Interviewer: The target is a thioredoxin family protein from Chitinophagaceae: MPKQITTEEFQTKVTESKFLCVVKFKTKWSGASQIVEPFYKELSITYRGVANFFIVDTEHDNSLAERFGIMELPTILLFKKGTVVDHTIGLTSKQLLIEKIEHALFDNTDEKTN

The starting minibinder is: NEEIEEMEELLEELKNAPKSERSKIYKRLARKAIKVVSKFEDEEELAEIAEKLNEVLDFFSNIRNEEDFKSLIKMLKAFIDALREDSQ

This is the structural model for those sequences.
């Protein structure tokens, strides 16, 4: 299950993590969030052990969204070794998120450029 | 058990594959590995096997040459053997 984290927890749970971290920035409620939420939960189970899934609620503390230049919600950022390696903005599909997660998990730039 | 056997077949296929096919076969193997690992019920066993899988994934991301590829094959073999022992 995705874990909601605070700005304080972000450093240890995401920035310092050696695992792929998938972080969804959201506000309380929107139609796009309703569509994304079910498959976000499903994928947290599918990639259990290889990716950690988090939620940042921006309603009362927008500092992380400002830090990462997030202008639209929901936005999903993929972190690997403390850096953003990919993202989605707004409404996305389950398949697109899968493709981005697997790219982050399996990417080898030398083979990809072939 | 059946998934582990399929992983062993894919490992053999990967060992014998031309360079152009390696990424495709590796990804098929990795997807099966992720599926198997995600189903571990014991949290301590999950943490242990997931760490091994993540080492493999990270190593693949940094492969530079044929010696690294041979090392990847050894890491995958060891990982699959660990899965077979834990899934008994």
């Amino acid at each position: 299950m995705p874990k909601q984290i605070t700005t304080e927890e972000f450093q240890t749970k995401v920035t310092e993590s050696k695992f792929l971290c998938v972080v969804k920035f959201k506000t309380k409620w929107s139609g796009a969030s309703q569509i994304v939420e079910p498959f976000y939960k499903e994928l947290s189970i599918t990639y259990r052990g290889v990716a950690n899934f988090f939620i940042v609620d921006t309603e009362h503390d927008n500092s992380l969204a400002e830090r990462f230049g997030i202008m639209e919600l929901p936005t999903i950022l993929l972190f690997k070794k403390g850096t953003v390696v990919d993202h989605t903005i707004g409404l996305t599909s389950k398949q697109l998120l899968i493709e981005k997660i697997e790219h982050a998990l399996f990417d080898n730039t030398d083979e990809k450029t072939n | 058990n059946e998934e582990i056997e399929e992983m062993e077949e894919l490992l053999e296929e990967l060992k014998n594959a031309p360079k152009s096919e390696r990424s495709k076969i590796y990804k098929r193997l990795a997807r099966k590995a992720i599926k198997v690992v995600s189903k571990f019920e014991d949290e301590e066993e999950l943490a242990e096997i997931a760490e091994k899988l993540n080492e493999v994934l990270d190593f693949f991301s940094n492969i530079r040459n044929e010696e690294d590829f041979k090392s990847l094959i050894k890491m995958l073999k060891a990982f699959i053997d660990a899965l077979r022992e834990d899934s008994q």

All structures and binding outcomes here are computed predictions, with no experiments behind them.

Does the binder substitution Ser61→Lys enhance predicted binding?

Designer: Yes, it is predicted to enhance binding. Ser61, in the binder's third helix, hydrogen-bonds to the backbone of target Asp107. The longer lysine lies against Asp107 and bonds to the backbone of target Ala104 instead, while binder Asp58 gains a salt bridge with target Lys80. The extra reach probably helps. This mutant becomes the reference, the design on which further substitutions are made and judged.

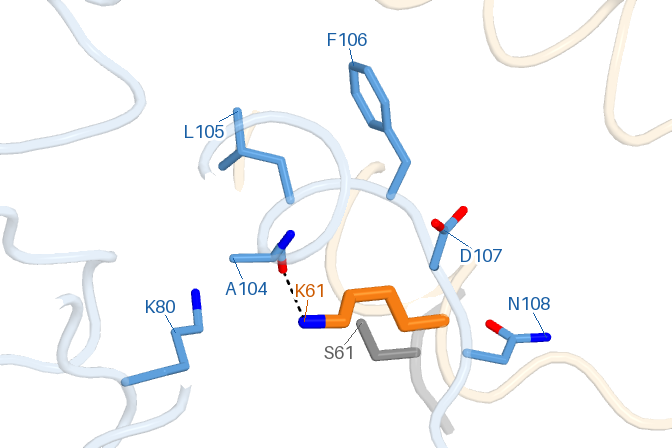
Ser61→Lys, with the old side chain gray, the new one orange and target residues, including Lys80, Ala104 and Asp107, blue. Here and below, any dashes link polar atoms that lie close in one sampled model; the text follows the consensus of the predictions, so the two can differ.

Interviewer: How does Ser38→Leu fare against that reference?

Designer: It fares far worse in the prediction. Ser38, in the binder's second helix, hydrogen-bonds through its backbone to target Arg48. Leucine could offer the same backbone bond, yet the binder can no longer be placed reliably on the target. A bulky side chain may not fit where the chains approach so closely.

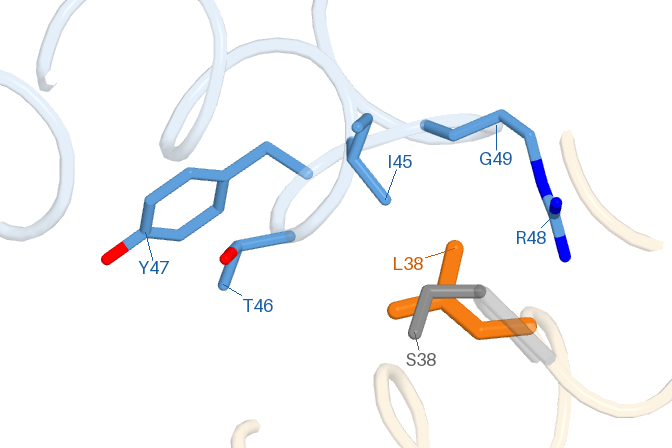
Ser38→Leu beside the target stretch from Ile45 to Gly49.

Interviewer: Briefly, Arg64→Tyr and predicted binding?

Designer: The model says it impairs it. Neither side chain at this binder loop position keeps a steady hold on the target, so the contacts don't explain the loss.

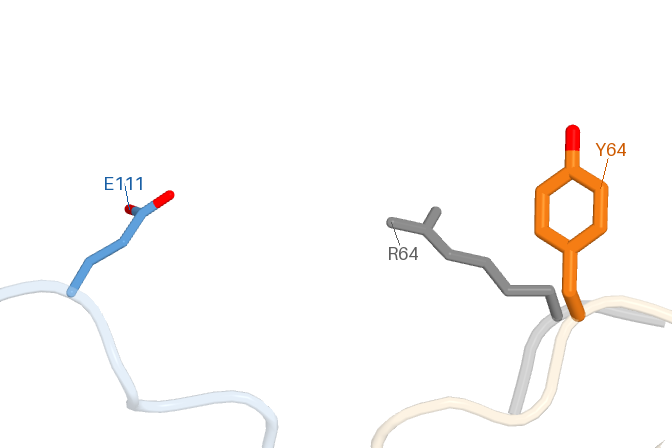
Arg64→Tyr with target Glu111.

Interviewer: Consider Leu53→Pro. Does it raise, lower or preserve modelled binding?

Designer: It lowers modelled binding sharply. Leu53, in the binder's third helix, rests on target Val50, whereas proline only grazes Gly49 and Val50. Despite some new packing elsewhere, binder Ser38, Asn54 and Asp58 lose their bonds to target Arg48, Gly49 and Lys80, respectively. Proline lacks the amide hydrogen a helix relies on, so it probably distorts this whole face.

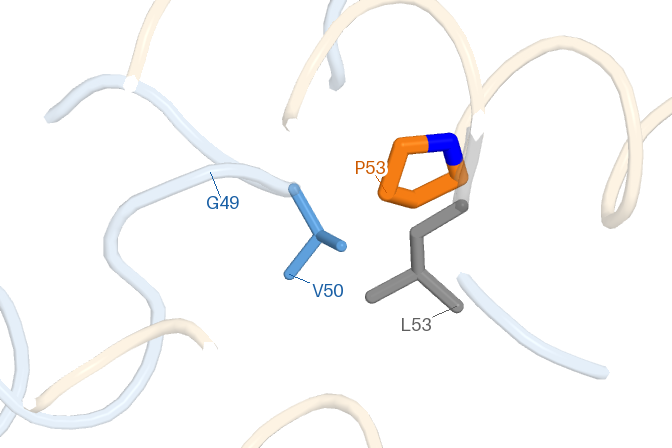
Leu53→Pro with target Gly49 and Val50.

Interviewer: Does Leu46→Phe enhance binding in the prediction?

Designer: Yes, predicted binding improves. Leu46, in the binder's third helix, lies against target Arg48, and phenylalanine extends that contact to Gly49. A flat ring may suit the surface formed by an arginine and the exposed backbone of a glycine. This mutant is the new reference.

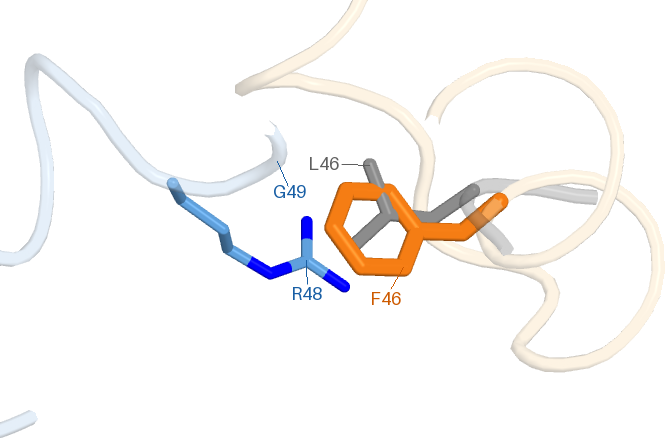
Leu46→Phe with target Arg48 and Gly49.

Interviewer: How does Leu57→Phe compare?

Designer: It is predicted to fare far worse. Leu57, on the same binder helix, nestles against target Val50 and Phe106. Phenylalanine keeps those and adds target Leu105, and binder Phe60 picks up target Asn108. However, binder Arg31 comes off target Phe106, and binder Lys61 off target Asp107. I infer that the ring is too large and rearranges an already snug patch.

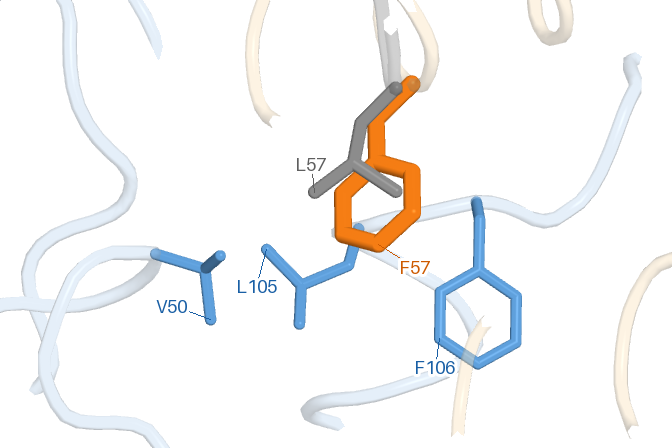
Leu57→Phe with target Val50, Leu105 and Phe106.

Interviewer: Asn54→Gly and binding, as computed?

Designer: It severely impairs computed binding. Asn54, in the binder's third helix, touches target Phe19 and hydrogen-bonds to the backbone of target Gly49. Glycine does neither, and binder Lys61 ends up near the like charge of target Lys80. Glycine's flexibility may also weaken the helix.

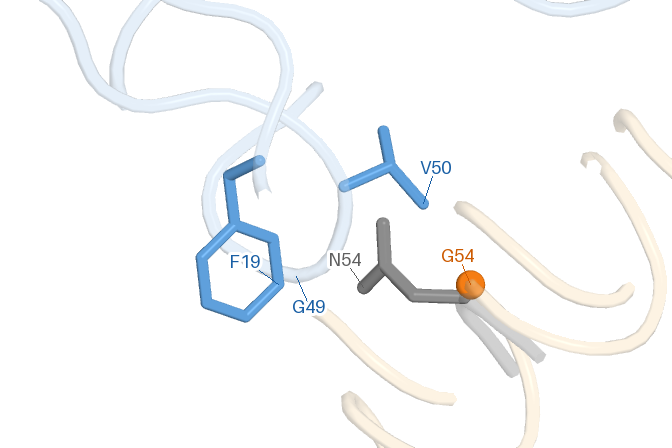
Asn54→Gly with target Phe19, Gly49 and Val50.

Interviewer: Take Arg31→Ala + Asp58→Arg + Lys61→Tyr. Is binding expected to rise, fall or hold?

Designer: It is expected to fall steeply, and no trustworthy bound arrangement emerges. In the reference, Arg31 on the binder's second helix forms a salt bridge with target Glu102, binder Asp58 forms one with target Lys80, and binder Lys61 engages the target between Ala104 and Asn108. Removing those charge pairs and putting arginine near a lysine could both hurt, but no single substitution can be blamed.

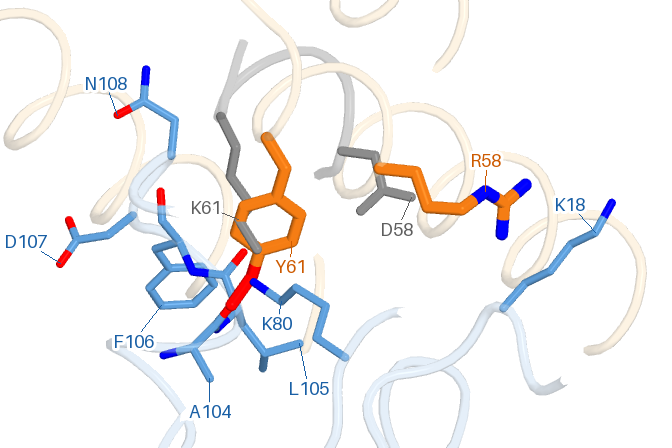
Lys61→Tyr and Asp58→Arg with target Lys18, Lys80 and Ala104 through Asn108.

Interviewer: Does Ile34→Ala + Glu43→Pro + Phe60→His enhance modelled binding?

Designer: Yes, the model has it binding better. In the binder's second helix, Ile34 meets target Tyr47, Val50 and Phe106, while alanine keeps only Val50. Early in the third helix, Glu43 merely brushes target Arg48, and proline makes no lasting contact. Further along, Phe60 leans on target Phe106, whereas histidine hydrogen-bonds to that residue's backbone and lies against Asp107 and Asn108.

Binder Asn54 also gains hydrogen bonds to target Lys80 and the Lys18 backbone, and binder Ala50 reaches target Phe19, though binder Lys61 loses some packing. The helices may settle differently, but the credit belongs to the set, which is carried forward as the reference.

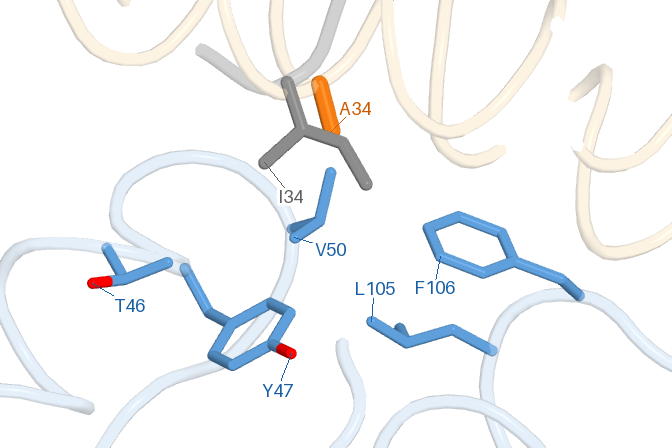
Ile34→Ala with target residues including Tyr47, Val50 and Phe106.

Interviewer: How does Arg31→Tyr fare against this reference?

Designer: It fares worse in the model. Binder Arg31 lies along target Glu102 and Phe106 and pairs with the glutamate's charge. Tyrosine hardly reaches either, and losing the salt bridge is a likely cause.

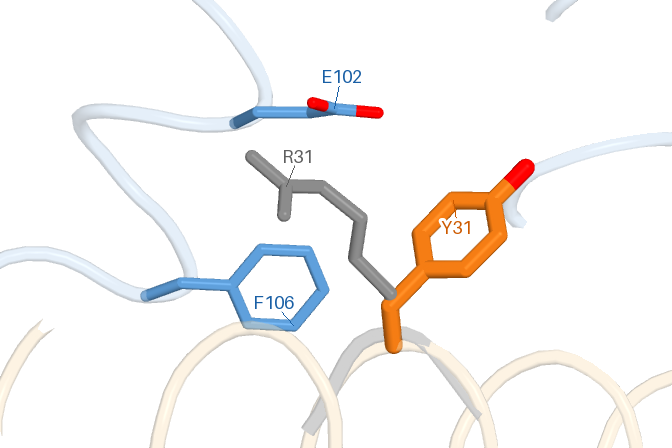
Arg31→Tyr with target Glu102 and Phe106.

Interviewer: Briefly, Phe40→Leu?

Designer: Essentially no effect on predicted binding. This binder loop residue hydrogen-bonds to target Arg48 through its backbone, and leucine does likewise, so the ring appears dispensable. The reference keeps phenylalanine.

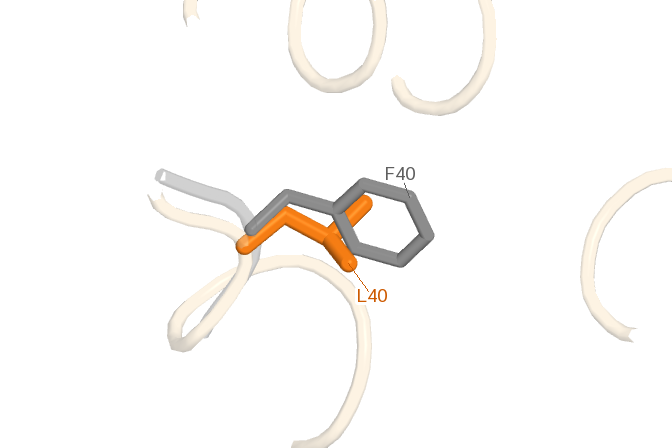
Phe40→Leu, with no target residue near enough to be drawn.

Interviewer: Consider Phe46→Ile. Does it raise, lower or preserve predicted binding?

Designer: The prediction is that it lowers it. Isoleucine still touches target Arg48 but gives up Gly49, much like the original leucine. Its branched side chain seems to cover this surface less well than the ring, and nothing is gained elsewhere.

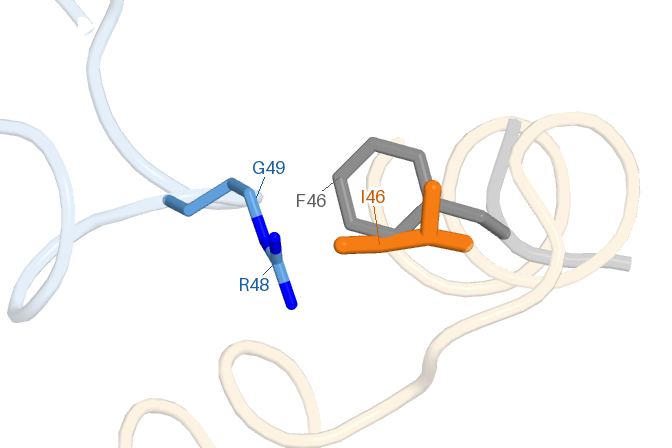
Phe46→Ile with target Arg48 and Gly49.

Interviewer: Is His60→Ile expected to enhance binding?

Designer: No, it greatly reduces predicted binding. Binder His60 bonds to the backbone of target Phe106 and sits against Asp107 and Asn108. Isoleucine's side chain cannot hydrogen-bond and lacks the flat shape that histidine shares with the earlier phenylalanine. Either could matter, but the mutant's placement is too uncertain to tell.

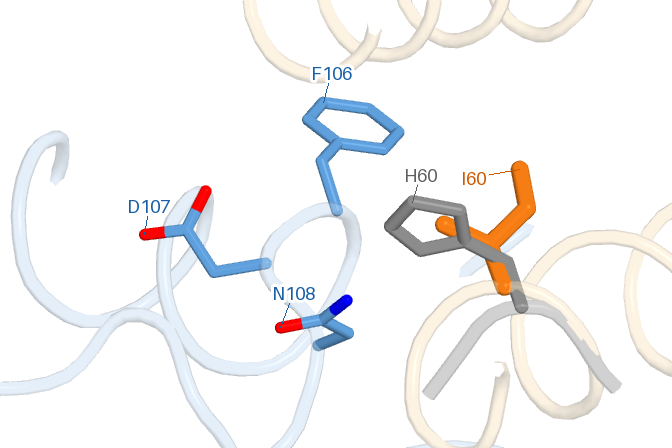
His60→Ile, overlaid on the earlier design's pose, with target Phe106, Asp107 and Asn108.

Interviewer: How does Ala30→Leu compare with the reference?

Designer: It is computed to fare far worse. Both residues touch target Phe106 from the binder's second helix, but further along, binder Ser38 stops packing against target Arg48. Leucine may wedge the helix outward, though so small a change in contacts doesn't fully explain so large a drop.

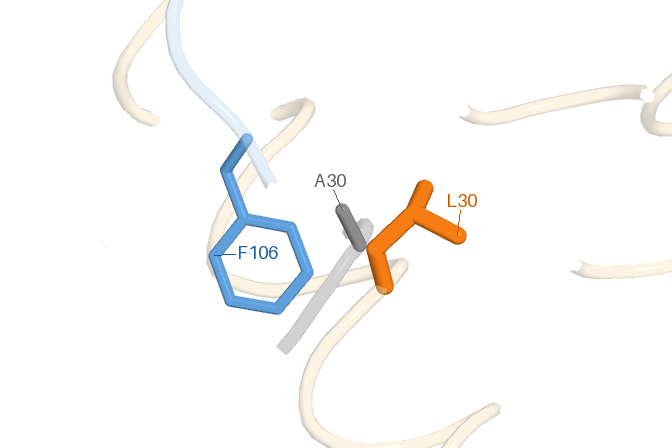
Ala30→Leu with target Phe106.

Interviewer: Arg31→Lys and modelled binding?

Designer: No appreciable effect is predicted. Lysine retains the packing against target Glu102 and Phe106 as well as the salt bridge. Set beside the tyrosine result, this suggests that a long, positive side chain is what counts. Arginine stays in the reference.

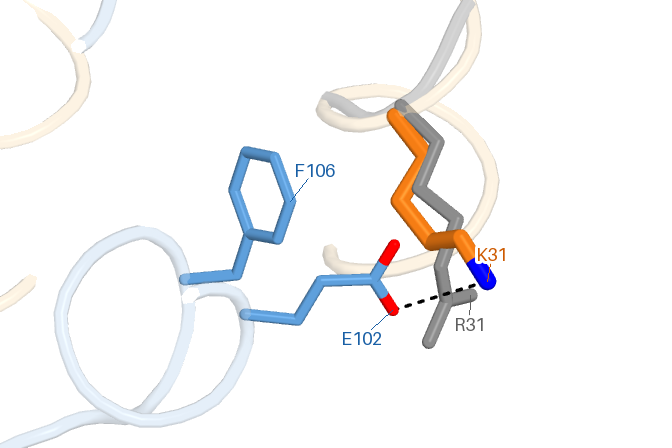
Arg31→Lys with target Glu102 and Phe106.

Interviewer: Does Ser38→Ala raise, lower or preserve computed binding?

Designer: It roughly preserves computed binding, so the reference stands. The backbone hydrogen bond to target Arg48 survives, although packing against that residue goes, as does binder Ala50's contact with target Gly49. With alanine tolerated and leucine strongly disfavored, small size seems more important than the hydroxyl.

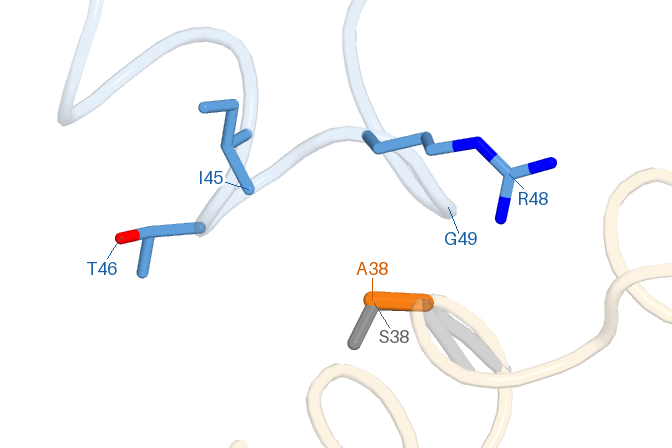
Ser38→Ala with target Ile45, Thr46, Arg48 and Gly49.

Interviewer: Does Phe46→Asn enhance predicted binding?

Designer: No, predicted binding is about unaltered, and the reference is kept. Asparagine gives up the ring's contacts with target Arg48 and Gly49, and binder Leu57 leaves target Val50. Meanwhile binder Lys27, Ala34 and Glu51 gain packing against target Asp107, Phe106 and Phe19, respectively. Those gains may supply the compensation that the isoleucine mutant lacks.

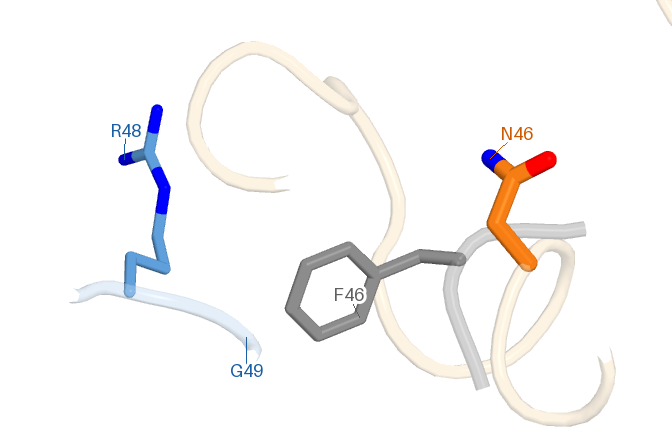
Phe46→Asn with target Arg48 and Gly49.

Interviewer: Which design comes out best overall?

Designer: The one carrying Ile34→Ala + Glu43→Pro + Leu46→Phe + Phe60→His + Ser61→Lys. It is predicted to bind far better than the start, and its interface is modelled with confidence.

Its sequence is: NEEIEEMEELLEELKNAPKSERSKIYKRLARKAAKVVSKFEDPEEFAEIAEKLNEVLDFHKNIRNEEDFKSLIKMLKAFIDALREDSQ

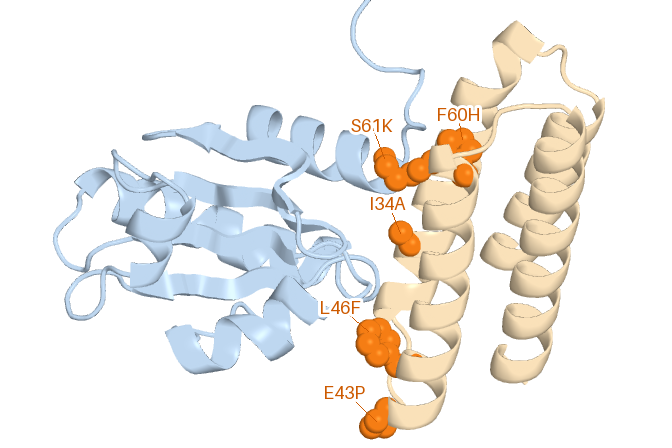
The whole final complex, with the target pale blue, the binder pale orange and the side chains that differ from the start as orange spheres.

Interviewer: What does this target want from a binder?

Designer: The predictions favor two helices fitted closely over target Val50 and Phe106, using modest hydrophobic side chains: binder Ala30, Ala34, Leu53 and Leu57. Beside that patch, binder positions 38 and 40 hold target Arg48 through their backbones. Position 38 does best small, while 40 accepts phenylalanine or leucine. At binder position 46, phenylalanine beats leucine and isoleucine, though asparagine does about as well with different contacts.

Around the edge, they favor polar partners: arginine or lysine at binder position 31 for target Glu102, binder Asp58 for target Lys80 and Lys81, and binder Asn54 for target Lys18, Phe19 and Lys80. Binder His60 and Lys61 hydrogen-bond to the target's backbone between Ala104 and Thr109, although histidine's advantage over phenylalanine is never isolated.

In the binder, the predictions argue against extra bulk at 30, 38 or 57, proline at 53, glycine at 54, isoleucine at 60, tyrosine at 31 or 64, and replacing the charges at 31, 58 and 61 together.